# Substitutions in a nanobody designed against a DUF721 domain-containing protein

The target was a DUF721 domain-containing protein from Methylobacteriaceae.

Target sequence: MTPAEIEAKVRGAHAEALGNRLMQRRRSSRIDDLVRDARLYGREAGADFARTHLGRLVDEAVGVAGCREGALELALHGSGHAALEGLAQALRDLTGLEVEVDGTTVRLSWA

Starting nanobody (VHH), numbered sequentially along the chain: EVQLVESGGGVVQPGGSLRLSCVASRIDLRYRATAWYRQTPGNQRDWLATILIIGIPLYADSVKGRFTVSRDNAKNTVYLQMNSLRPEDTALYYCRDLKDNYWGQGTLVTVSS

In silico complex, binder last:
Amino acid sequence: MTPAEIEAKVRGAHAEALGNRLMQRRRSSRIDDLVRDARLYGREAGADFARTHLGRLVDEAVGVAGCREGALELALHGSGHAALEGLAQALRDLTGLEVEVDGTTVRLSWA
Amino acid sequence: EVQLVESGGGVVQPGGSLRLSCVASRIDLRYRATAWYRQTPGNQRDWLATILIIGIPLYADSVKGRFTVSRDNAKNTVYLQMNSLRPEDTALYYCRDLKDNYWGQGTLVTVSS
Repeated sequence: MTPAEIEAKVRGAHAEALGNRLMQRRRSSRIDDLVRDARLYGREAGADFARTHLGRLVDEAVGVAGCREGALELALHGSGHAALEGLAQALRDLTGLEVEVDGTTVRLSWA
Repeated sequence: EVQLVESGGGVVQPGGSLRLSCVASRIDLRYRATAWYRQTPGNQRDWLATILIIGIPLYADSVKGRFTVSRDNAKNTVYLQMNSLRPEDTALYYCRDLKDNYWGQGTLVTVSS
């Protein structure tokens, strides 16, 4: 392996590690925080949450799909069941994905 | 009756390209997510790609960068563009409507030298 090939591999590995770290941090600070902090009550509040944050939810699904996942789970432990059903129905309407409510978890699946 | 009809399969050499079509009748693909799967003999169907109502694609790692899913609303058709084909891409390819779980009949892709 030439010196130039060694340098390219080192630079590539460094860029990949930085990108992975930023992706991890981005997902943690965007969706996990929103879901953890959500206090939604009533069906309309759940639907409004879906519409307001659709872009972030889809970006998370794209990232999760790239990691060979077939679903995304949202844990909304601080929210009421009617809100979870409203969230789920709005996500079905907006994305076309299968969406299930299980306890305090909303699960979107695409596979 | 609702139908999904796949077409565009055939025989192609490794490194080649094919575009598959999934044409829907009696349902409107603008308001549904559509997915592509493939199946080899003796195995379960493998998920490849899904295009959302909002037009955003999701891909399995095995095909990311080589396959592209898209939708032409005017033709009520979803496409799978397959590039850099490999012998292991040889399979029967299906489209699926995620809302009501309609499936097409499949179109055969054979990648061989």

All structures and binding effects here were model predictions, and experiments might show something different.

## Round 1: p.Leu52Phe

Due to p.Leu52Phe, the predicted interaction was severely undermined. In the starting design, the first reference, Leu52 of the binder's CDR2 rested against target Leu97. The variant could not be placed on the target with confidence, perhaps because a rigid ring did not fit where the smaller, branched leucine had.

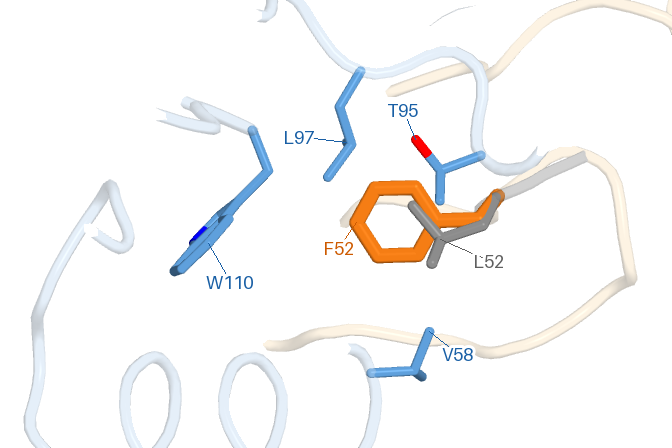
Substitution p.Leu52Phe overlaid on the reference pose near target Thr95 and Leu97, with the old side chain gray, the new one orange and target residues blue. Only one of the repeated predictions is pictured each time, with dashes for its possible hydrogen bonds; the text goes by what most predictions agree on, which may be fewer bonds.

## Round 2: p.Leu58His

With p.Leu58His in the binder, the complex was predicted to be much less stable. Leu58, also in CDR2, had made nonpolar contacts with target Val62, Ala65 and Trp110. Histidine gave no reliable pose, and its flat, polar ring was probably a poor match for that surface. The reference was kept.

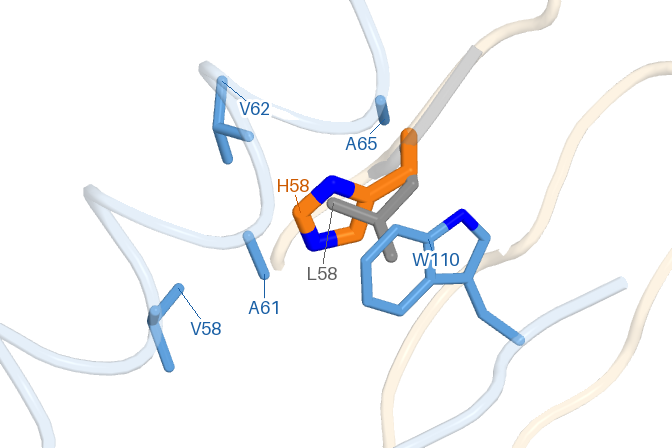
Substitution p.Leu58His overlaid on the reference pose beside target Val62, Ala65 and Trp110.

## Round 3: p.Thr50Ile

The p.Thr50Ile binder underperformed the reference in the prediction. Thr50 in CDR2 had both touched target Trp110 and hydrogen-bonded to its backbone. Isoleucine, which has no hydroxyl, kept only the packing.

The binder's framework residue Trp47 gained contact with target Ala65 but lost its own hydrogen bond to Trp110 and its contact with Ala111, while binder Ile53 parted from target Leu94. The lost hydrogen bonds plausibly explained the decline, and threonine stayed.

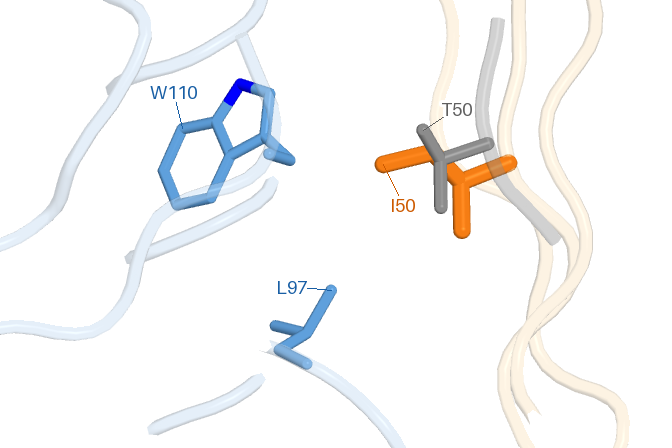
Substitution p.Thr50Ile beside target Leu97 and Trp110.

## Round 4: p.Ile53Tyr

Relative to the reference, p.Ile53Tyr made the modelled interaction far weaker. This CDR2 isoleucine had lain against target Leu94, Thr95 and Gly96, at the end of a helix, with a main-chain hydrogen bond to Thr95. Tyrosine left the binding pose unresolved. Its bulk may have prevented the close approach that a bond between backbones requires.

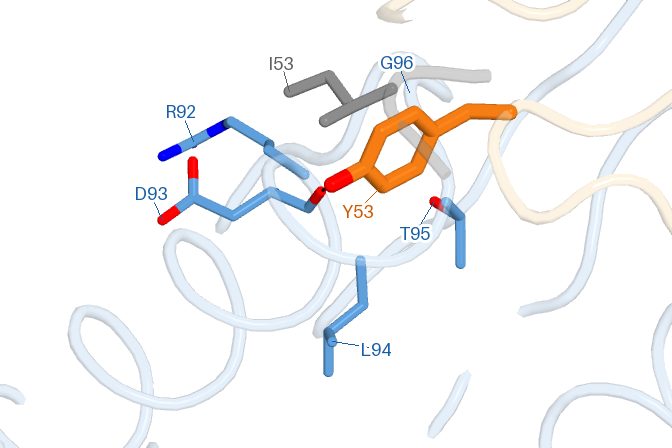
Substitution p.Ile53Tyr overlaid on the reference pose near target Leu94, Thr95 and Gly96.

## Round 5: p.Tyr59Met

Taken alone, the p.Tyr59Met variant was expected to bind more tightly than the reference. Tyr59 in CDR2 had only grazed target Ala65 and Gly66, and the more flexible methionine did the same. Elsewhere, binder Ile53 lost its contact with target Leu94. These contacts did not explain the gain. The variant became the new reference.

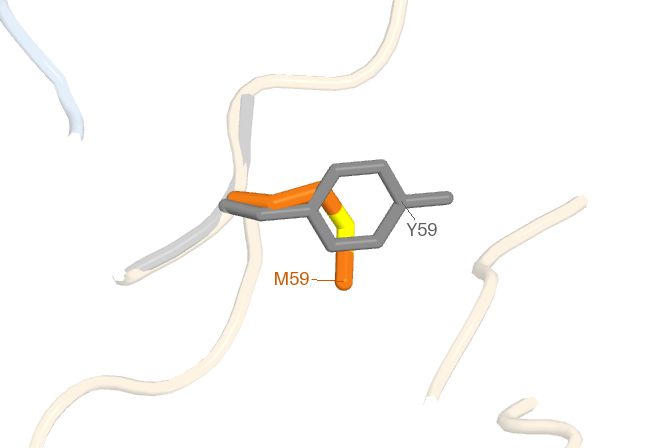
Substitution p.Tyr59Met with the earlier binder overlaid on the new pose and no target residue near enough to be drawn.

## Round 6: p.Ile56Phe

For the binder carrying p.Ile56Phe, predicted association was strongly disfavored relative to the Met59 reference. Ile56 in CDR2 had leaned on Val58 in a target helix. No dependable arrangement emerged with phenylalanine. Both residues are hydrophobic, so size or shape was the likelier problem.

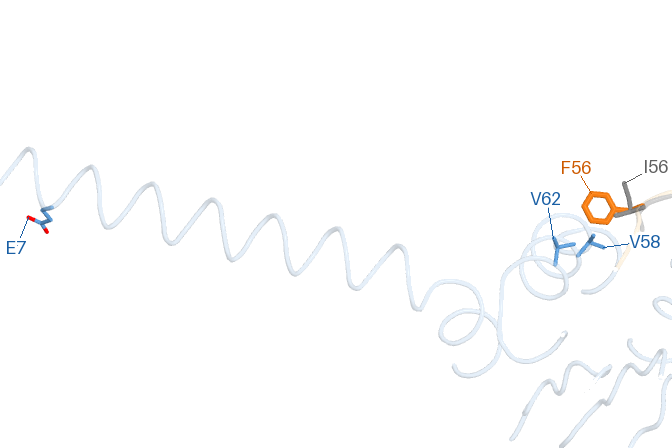
Substitution p.Ile56Phe with target Glu7, Val58 and Val62.

## Round 7: p.Asn101Phe

Substitution p.Asn101Phe greatly undermined the computed interaction. Asn101 in the binder's CDR3 had only brushed target Glu98, yet the variant could not be docked reliably. So slight a contact hardly accounted for the result, although a large hydrophobic ring may have suited the charged surroundings less well than a small amide.

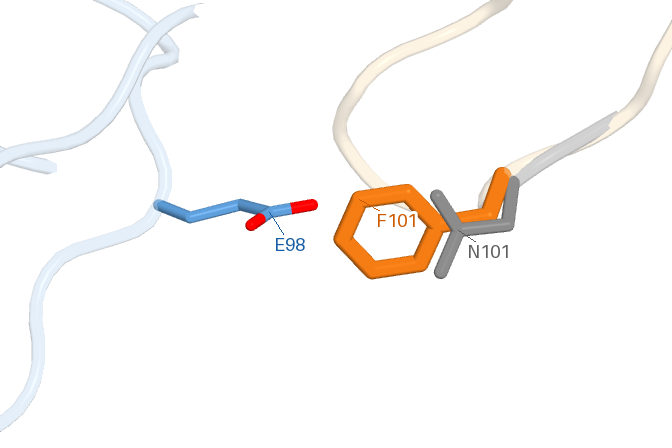
Substitution p.Asn101Phe overlaid on the reference pose near target Glu98.

## Round 8: p.Leu58Tyr

When the binder acquired p.Leu58Tyr, the modelled complex became far less stable. In the current reference, Leu58 nestled against target Ala61, Val62 and Trp110. Tyrosine, like histidine in round 2, produced no trustworthy pose. Both brought a rigid ring and a polar group to a nonpolar patch, and either feature could have been responsible.

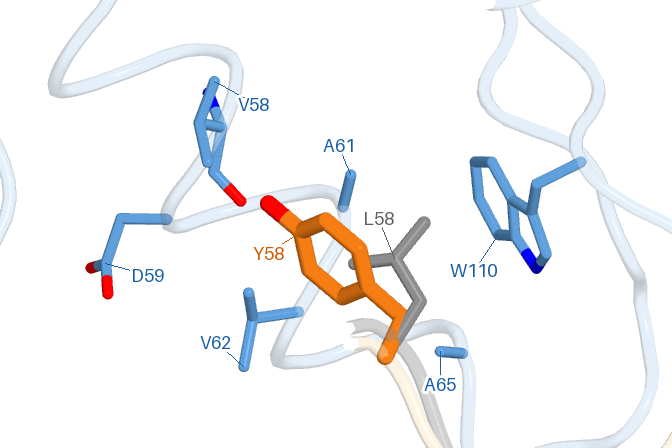
Substitution p.Leu58Tyr overlaid on the reference pose beside target Ala61, Val62 and Trp110.

## Round 9: p.Thr50Ile

Assessed on the Met59 background, p.Thr50Ile fell far short of the reference in predicted binding. Isoleucine again touched target Trp110 without threonine's hydrogen bond, and binder Trp47 again lost its bond to the same residue's backbone.

Binder Tyr37 also separated from target Ala111, and the salt bridge from binder Arg96 to target Glu98 disappeared. A new contact between binder Ile54 and target Leu54 did not compensate. Together, both tests suggested that the hydroxyl of Thr50 helped hold the neighboring interface in register.

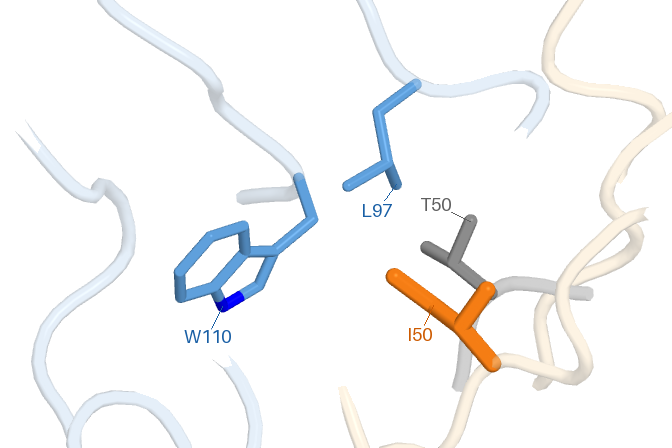
Substitution p.Thr50Ile in the Met59 binder, beside target Leu97 and Trp110.

## Round 10: p.Arg96Gly

Compared with the reference, p.Arg96Gly made the predicted interaction much weaker. Arg96 in the binder's CDR3 had formed a salt bridge with Glu98 on a target strand. With glycine, the binder's position became uncertain. Removing the charge was a likely cause, though glycine could also have loosened the base of the loop.

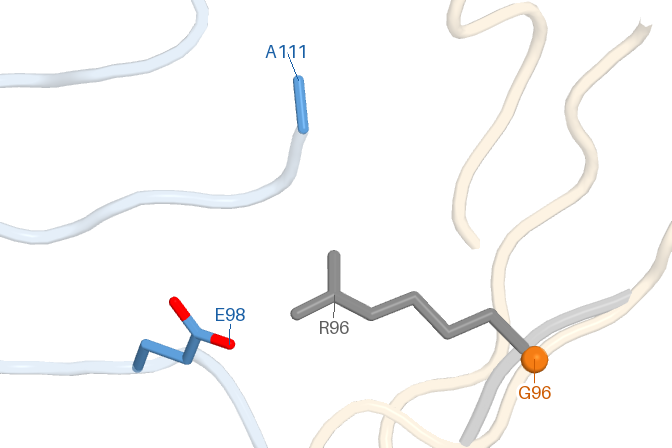
Substitution p.Arg96Gly overlaid on the reference pose near target Glu98 and Ala111.

## Round 11: p.Ile53Trp

On its own, p.Ile53Trp was expected to give much looser binding than the reference. Binder Ile53 had contacted target Thr95 and Gly96 while hydrogen-bonding, backbone to backbone, with Thr95. Tryptophan yielded no convincing pose. Its indole is larger than the tyrosine ring of round 4, which was consistent with crowding at this helix end.

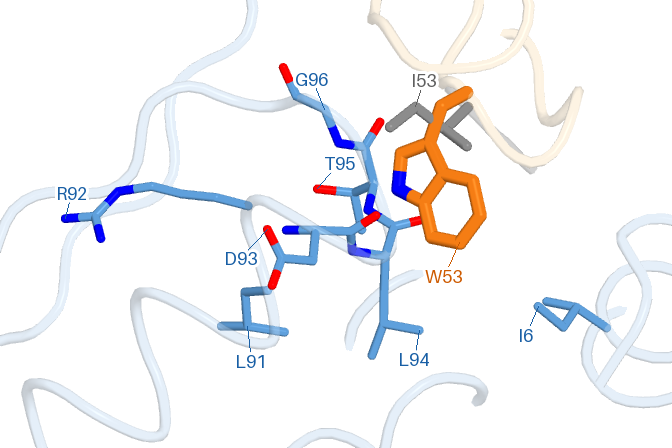
Substitution p.Ile53Trp overlaid on the reference pose near target Leu94, Thr95 and Gly96.

## Round 12: p.Ile53Phe

With p.Ile53Phe, modelled association was heavily disfavored compared with the reference. Isoleucine's contacts with target Thr95 and Gly96 again gave way to an uncertain pose. Phenylalanine has neither tyrosine's hydroxyl nor tryptophan's ring nitrogen, so aromatic bulk appeared to be the shared difficulty. Ile53 was retained.

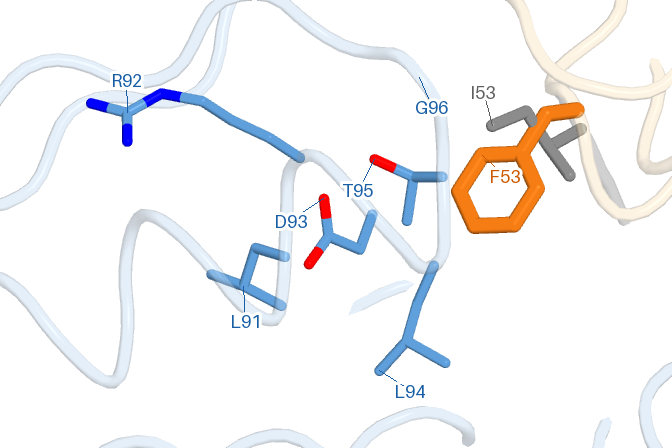
Substitution p.Ile53Phe overlaid on the reference pose near target Leu94, Thr95 and Gly96.

## Round 13: p.Leu52Phe

Due to p.Leu52Phe, now on the Met59 background, the predicted interaction was sharply weakened. Binder Leu52 here sat among target Val58, Thr95 and Leu97. As in round 1, phenylalanine could not be positioned reliably, which suggested that leucine already filled the available space.

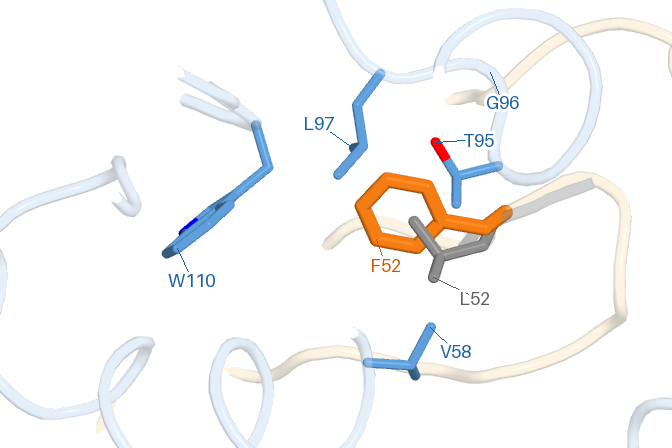
Substitution p.Leu52Phe overlaid on the Met59 reference pose near target Val58, Thr95 and Leu97.

## Round 14: p.Leu98Arg

Once the binder acquired p.Leu98Arg, the complex was predicted to be more stable. Leu98 in the binder's CDR3 had packed against target Trp110. Arginine preserved that contact, lay against target Glu98 and formed a salt bridge with it, and hydrogen-bonded to the backbones of target Ser109 and Ala111.

Arginine carries a positively charged, hydrogen-donating tip on a long nonpolar stem. It probably helped by reaching an acid and backbone carbonyls without giving up leucine's packing. This variant, which also carried Met59, became the reference.

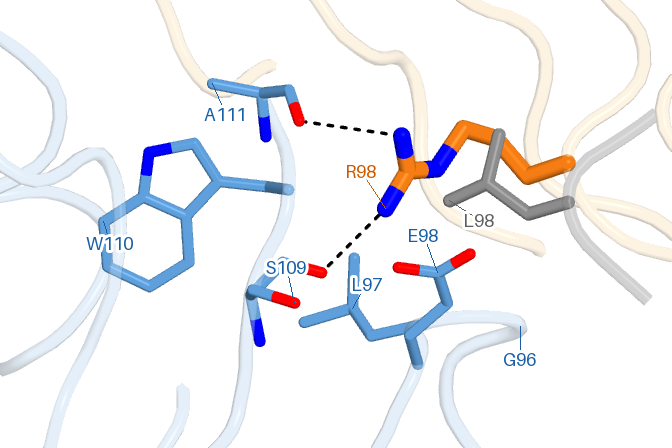
Substitution p.Leu98Arg among target Glu98, Ser109, Trp110 and Ala111.

## Round 15: p.Leu58Phe

In the prediction, the p.Leu58Phe binder greatly underperformed the new reference. Phenylalanine touched the same target residues as leucine had: Ala61, Val62, Ala65 and Trp110. The contacts therefore left the decline unexplained. Since this ring was nonpolar, polarity could not account for every loss at position 58, and a poor fit of flat rings seemed a better common explanation.

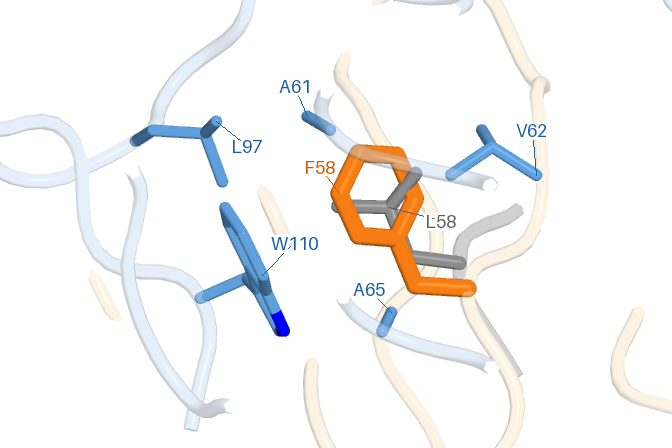
Substitution p.Leu58Phe beside target Ala61, Val62, Ala65 and Trp110.

## Round 16: p.Leu58His

Relative to the Met59 and Arg98 reference, p.Leu58His made the computed interaction far weaker. Leucine's packing against target Ala61, Val62, Ala65 and Trp110 was replaced by a pose too uncertain to interpret. The gains made elsewhere had not made histidine tolerable here, and leucine remained.

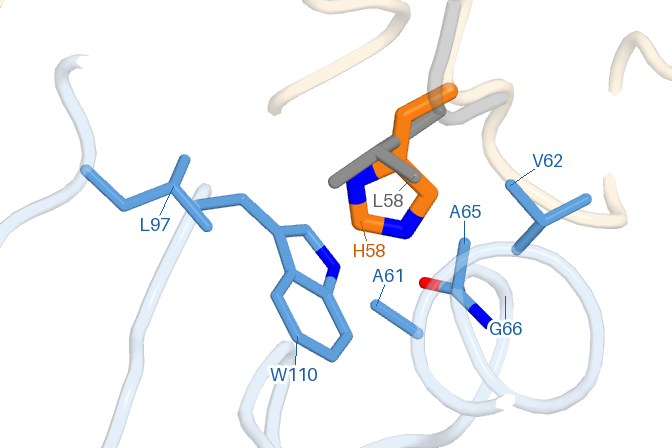
Substitution p.Leu58His overlaid on the Met59 and Arg98 reference pose beside target Ala61, Val62, Ala65 and Trp110.

## The final design

The best design overall came from round 14 and carried p.Tyr59Met and p.Leu98Arg. Its predicted binding was far better than that of the starting nanobody, although confidence in the modelled interface was only moderate.

Final sequence: EVQLVESGGGVVQPGGSLRLSCVASRIDLRYRATAWYRQTPGNQRDWLATILIIGIPLMADSVKGRFTVSRDNAKNTVYLQMNSLRPEDTALYYCRDRKDNYWGQGTLVTVSS

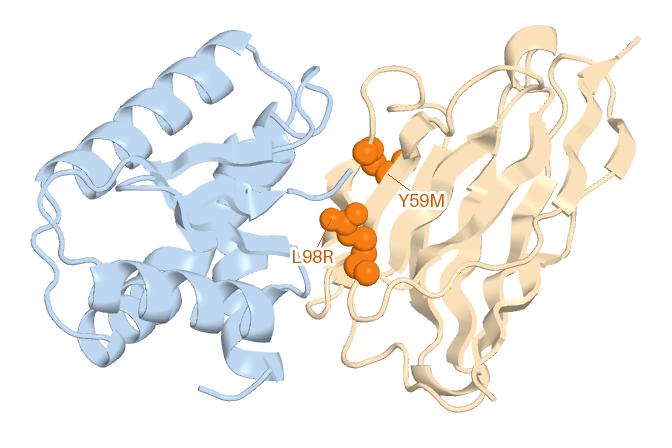
The whole final complex, with the target pale blue, the binder pale orange and side chains that differ from the start shown as orange spheres.

## What the predictions favored against this target

On the target's nonpolar surface, the predictions favored branched aliphatic side chains in CDR2. Binder Leu52 met target Val58, Thr95 and Leu97, and binder Ile53 covered target Leu94 to Gly96 while bonding to the Thr95 backbone. Binder Ile54 and Ile56 touched target Val58, and binder Leu58 lay against target Ala61, Val62, Ala65 and Trp110.

Around the target's C-terminus and Glu98, they favored hydrogen-bond donors and positive charge. Binder Thr50 and Trp47 bonded to the backbone of target Trp110, while binder Arg96 and Arg98 paired with target Glu98. Arg98 also reached the backbones of target Ser109 and Ala111. At the periphery, methionine was preferred to tyrosine at binder position 59, for reasons the contacts did not reveal.

The changes to avoid, according to the predictions, were loss of the Thr50 hydroxyl, removal of the Arg96 side chain, and aromatic rings at binder positions 52, 53, 56, 58 and 101.